Changing a minibinder against adenylate kinase

The target was adenylate kinase: MNIILLGPPGAGKGTQARKLVDDRDMVQLSTGDMLRAARSSGTAMGKKVAAVMDAGNLVTDDIVIGLIREQLSDTSHAGGFIFDGFPRTLAQADALAELVAEMGQKIDHVVEMAVDDDALVARITARSTCGECGEVYNDNTKPWPADGKCSNCGSTDQTRRADDNEDSLKTRLMAYYKQTSPLVGYYYAKGQLSSVNGLGSMDEVAGEIAGVLD

The starting binder was: QLSIDEEWERIKRARRRFRNRYGLNGNPSSHKDPSDFDLEEKLEFLAELMGVDESEVEEYYEVFV

All the structures here, and every gain, loss or tie in binding, were computed rather than measured.

The first mutant, K32->N, was a wash in predicted binding against the starting design, which served as the baseline. K32 sat in a binder loop and hydrogen-bonded to the target's Y188 through its backbone, and N32 did the same. A main-chain bond asks little of the side chain, which probably explains the tie. The binder's V63 lost its contact with target L90, at no evident cost.

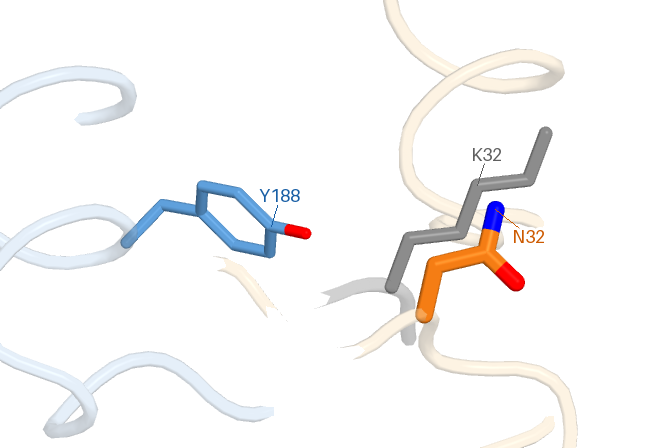
K32->N beside target Y188, with the old side chain in gray, the new one in orange and target residues in blue. Here and below, any dashes link polar atoms that lie close in one sampled model; a bond that most other predictions lack is treated as absent in the text.

The F37->L mutant and the baseline were predicted to bind about equally. Both side chains at this loop position packed against the target's Y188. Leucine is smaller and has no ring, so a hydrophobic partner seemed to be enough for that tyrosine. The baseline kept F37.

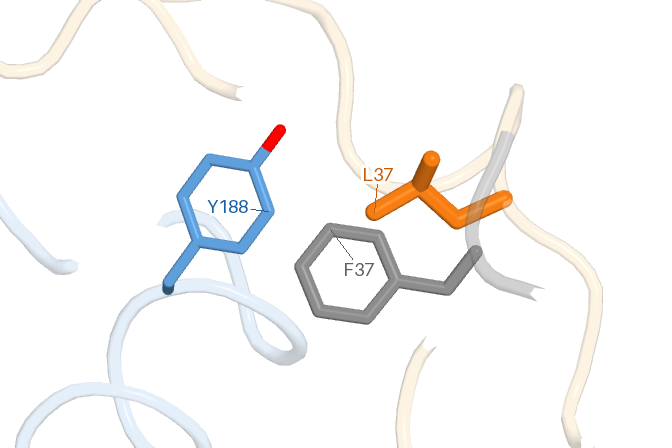
F37->L, shown with target Y188.

The outcome of E7->W was a predicted loss of binding. In the binder's first helix, E7 had lain against target M174 and formed a salt bridge with target K178. The mutant could not be placed reliably on the target, so there were no new contacts to inspect. Removing the negative charge opposite K178 was a plausible cause, and the change was dropped.

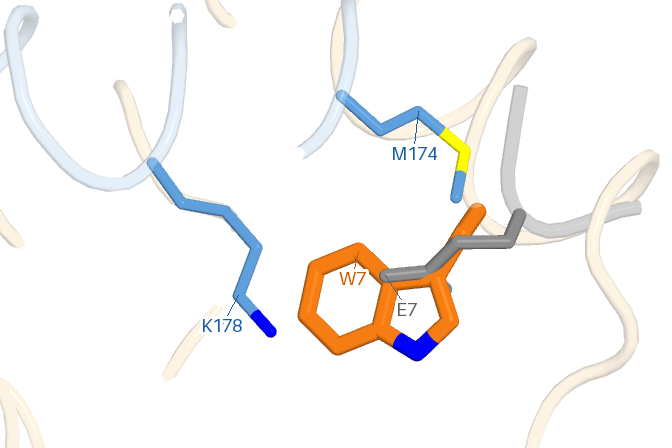
E7->W, shown with target M174 and K178.

With K12->G introduced, the modelled interaction persisted much as before. K12, also in the first helix, had rested against target D117 and D118 and made a salt bridge to the latter, whereas glycine only grazed D117. The binder's W8, F37 and V63 also lost contact with target Y177, Y188 and L90, respectively. The contacts did not explain why so much could go for so little, and K12 stayed.

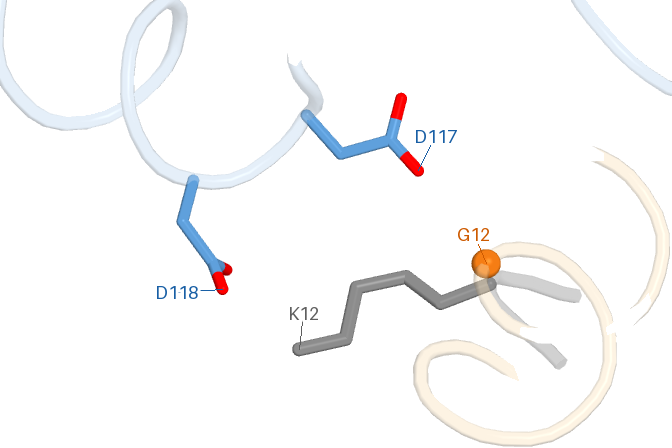
K12->G, shown with target D117 and D118.

By the model's reckoning, the W8->Q mutant was about as good a binder as the baseline. The tryptophan had reached from the first helix across target D117, V121, K170, L173, M174 and Y177, with a hydrogen bond to D118. Glutamine touched only M174. Nearby, the binder's I4 and D5 lost their hold on target K170, and D5 moved away from the like charge of target D167. Further along, binder F18, L46 and M50 picked up target Y188, G185 and L90, respectively, so a shift in pose may have made up for the missing ring. W8 was retained.

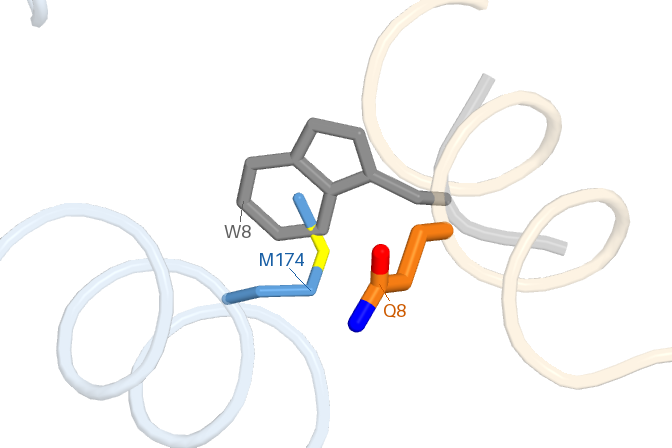
W8->Q near target M174, with the old binder laid onto the new pose.

E7->L was worth a look because it impaired predicted binding. Again the model found no dependable pose. Leucine is much smaller than tryptophan and should suit a methionine neighbor such as target M174, so excess bulk looked an unlikely common cause. What both replacements lacked was the carboxylate that had paired with target K178.

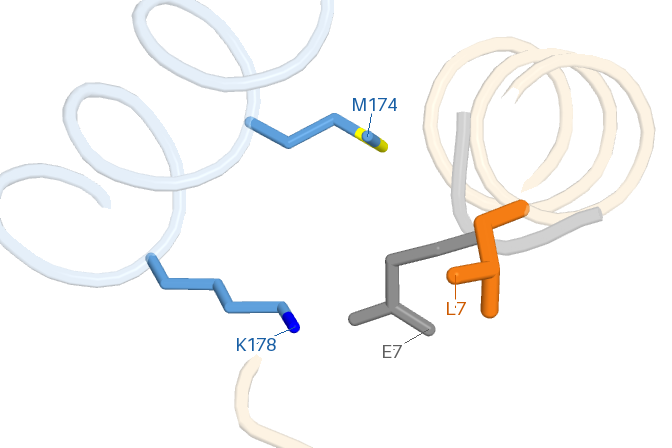
E7->L, shown with target M174 and K178.

Against the baseline, W8->K came out as a loss in predicted binding, with no trustworthy placement on the target. Since neutral glutamine had been tolerated here, losing the tryptophan's broad packing could hardly be the whole reason. I would suspect the added positive charge, which would sit near the target's K170 and the hydrophobic L173 and M174.

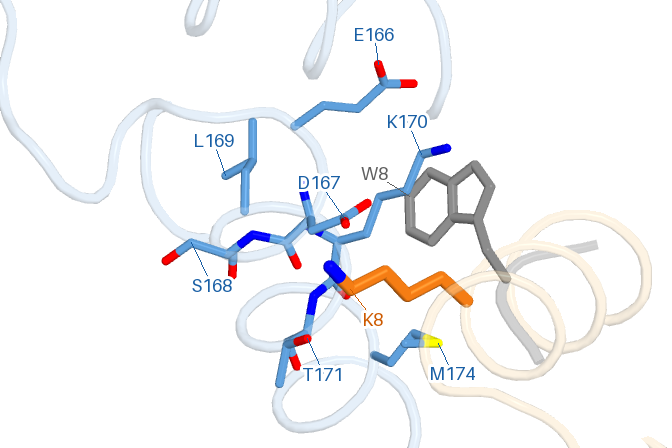
W8->K laid onto the earlier design's pose, with target E166 through T171 and M174.

The I11->M mutant was expected to bind about as well as the baseline. From the first helix, I11 had packed against target M174, Y177 and K178, and methionine kept M174 and Y177. The binder's F45 gained a contact with target Y188, while W8 lost Y177. Target K178 lost its salt bridge with binder E7, but also its unfavorable closeness to binder R10. Those effects may have offset each other, though the tie cautioned against treating that salt bridge as indispensable. I11 stayed.

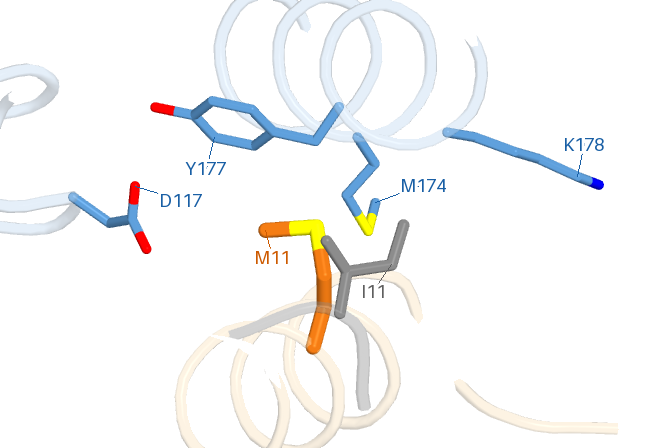
I11->M, shown with target D117, M174, Y177 and K178.

M50->F brought no real change in predicted binding. M50, in the binder's second helix, lay against target P182. Phenylalanine kept that contact and also reached target K178. There was apparently room for a larger hydrophobic group but no clear reward for it, and the baseline stood.

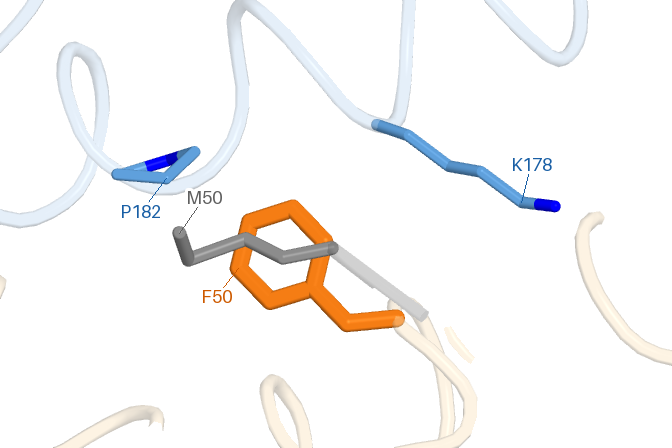
M50->F, shown with target K178 and P182.

Once E7->Y was introduced, the predicted interaction weakened. As with tryptophan and leucine, no convincing pose emerged to replace the one in which glutamate met target M174 and K178. Tyrosine's hydroxyl can make hydrogen bonds, but it carries no charge to balance a lysine. The three replacements were all uncharged and more hydrophobic than glutamate, so the position seemed to prefer an acid, or at least a strongly polar group. The baseline kept E7.

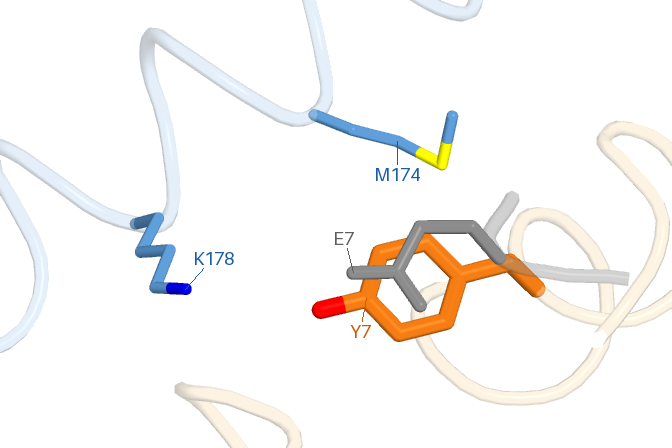
E7->Y, shown with target M174 and K178.

The model made the K42->F mutant a far stronger binder than the baseline. K42, in the second helix, had made no consistent contact with the target, whereas F42 settled against target P182 and G185. Glycine leaves an open spot on a helix surface, and proline offers a nonpolar ring beside it, so a flat aromatic side chain plausibly covered a patch that lysine had left unused.

The binder's loop adjusted too. The backbone of G26 gained a hydrogen bond to target S195, F37 reached target G185, and P34 moved from target Y188 and A189 to G191. In the first helix, I11 lost its contact with target K178. Some of the gain may have come from this reseating, and the mutant became the new baseline.

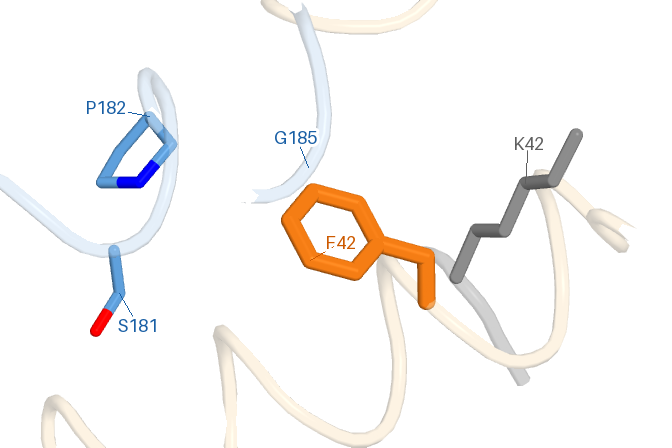
K42->F, shown with target S181, P182 and G185.

H31->Q was worth a look because it improved predicted binding. From the binder's loop, H31 had hydrogen-bonded to the backbone of L193 and S195 in a strand of the target, and had packed against S194 and S195. Glutamine kept both hydrogen bonds and gave up the packing, so the gain did not come from added contacts. Its flexible amide, which can both donate and accept, may have met the strand's backbone with better geometry than the rigid histidine ring. This change joined F42 in the baseline.

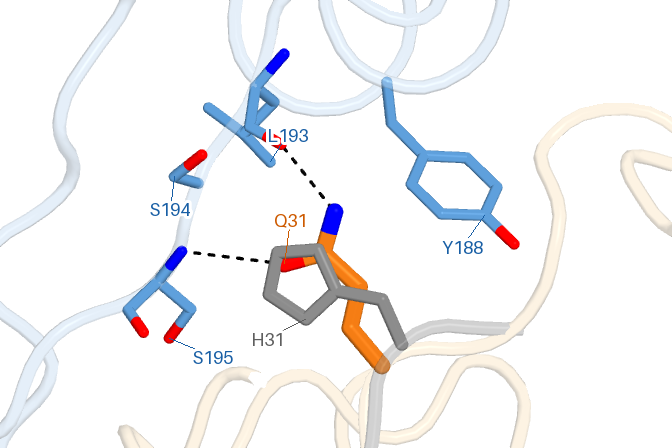
H31->Q, shown with target Y188, L193, S194 and S195.

Measured against this baseline in the model, V63->L was a wash for binding. V63, in the binder's third helix, had touched target L90 and Y186, and leucine kept only L90. One aliphatic side chain apparently served about as well as the other here, and the contact with Y186 seemed to count for little. V63 remained.

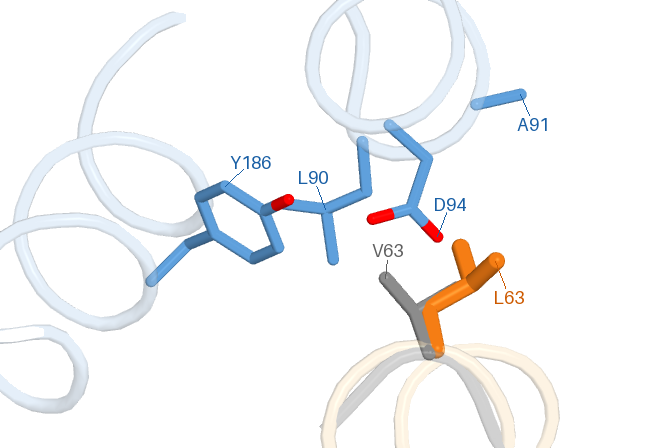
V63->L, shown with target L90, A91, D94 and Y186.

The I4->Q mutant and the baseline were predicted to bind much the same. Near the start of the first helix, I4 had lain against target D167 and K170. Glutamine packed against D167 and M174 instead, and hydrogen-bonded to T171 and to the backbone of D167. The binder's D5 also drew away from the like charge of D167. That looked promising, but hydrogen bonds at the rim of an interface compete with water, which may be why they brought no net gain. The change was not kept.

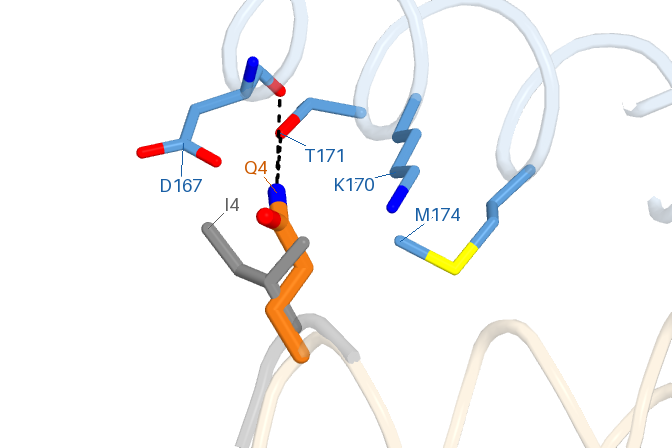
I4->Q, shown with target D167, K170, T171 and M174.

The outcome of F42->R was a large loss of predicted binding. Arginine gave up the phenylalanine's packing on target P182 and G185 and merely brushed A189. The binder's P34 slid from target G191 back to Y188 and A189, F37 lost target G185, and the backbone of D33 lost a hydrogen bond to target Y188. Binder I11 regained target K178. Much of this reversed what K42->F had done. With both lysine and arginine faring poorly, the patch appeared to want a nonpolar surface over it, and F42 stayed.

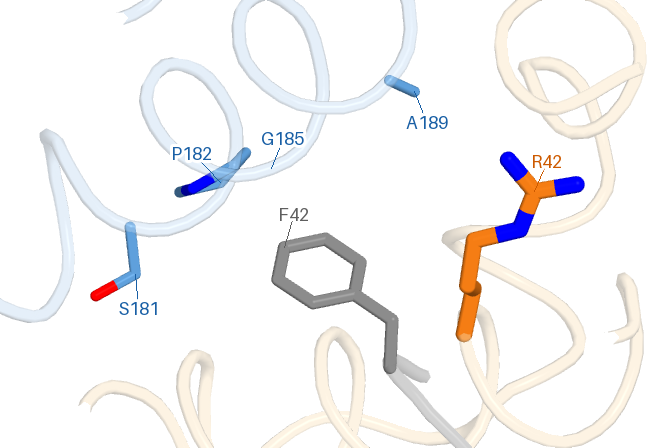
F42->R, shown with target S181, P182, G185 and A189.

With R10->Q in place, the modelled interaction was essentially unaltered. R10, in the first helix, had sat close to the like charge of target K178, and glutamine made no lasting contact with the target. Removing a repulsion might have been expected to help, but these long side chains can move apart and be screened by water, so the penalty was probably small. The baseline kept R10.

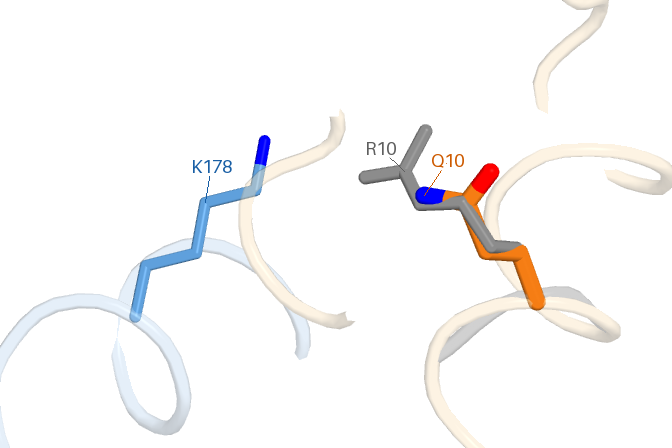
R10->Q, shown with target K178.

The best design overall carried K42->F and H31->Q, and was predicted to bind far better than the starting binder, with a confidently modelled interface. Its sequence was: QLSIDEEWERIKRARRRFRNRYGLNGNPSSQKDPSDFDLEEFLEFLAELMGVDESEVEEYYEVFV

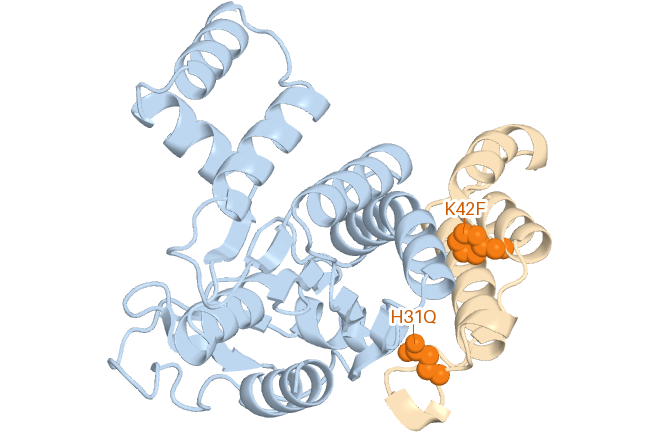
The whole final complex, with the target in pale blue, the binder in pale orange and the side chains that differ from the start as orange spheres.

Taken together, the predictions favored covering the target's P182 and G185 with a hydrophobic side chain, phenylalanine at binder position 42, with F37, L46, M50, Y60 and F64 packed around the same stretch of helix. They favored glutamine over histidine at position 31, hydrogen-bonded to the backbone of target L193 and S195, and they favored keeping glutamate at position 7, opposite target K178. W8 made the broadest contact, across target K170, L173, M174 and Y177 among others, yet neutral glutamine could stand in for it. Hydrophobic swaps at binder positions 11, 37, 50 and 63 made little difference, as did the changes tried at 4, 10, 12 and 32. What the predictions argued against was a positive charge at binder position 8 or 42, and a hydrophobic or aromatic residue in place of E7.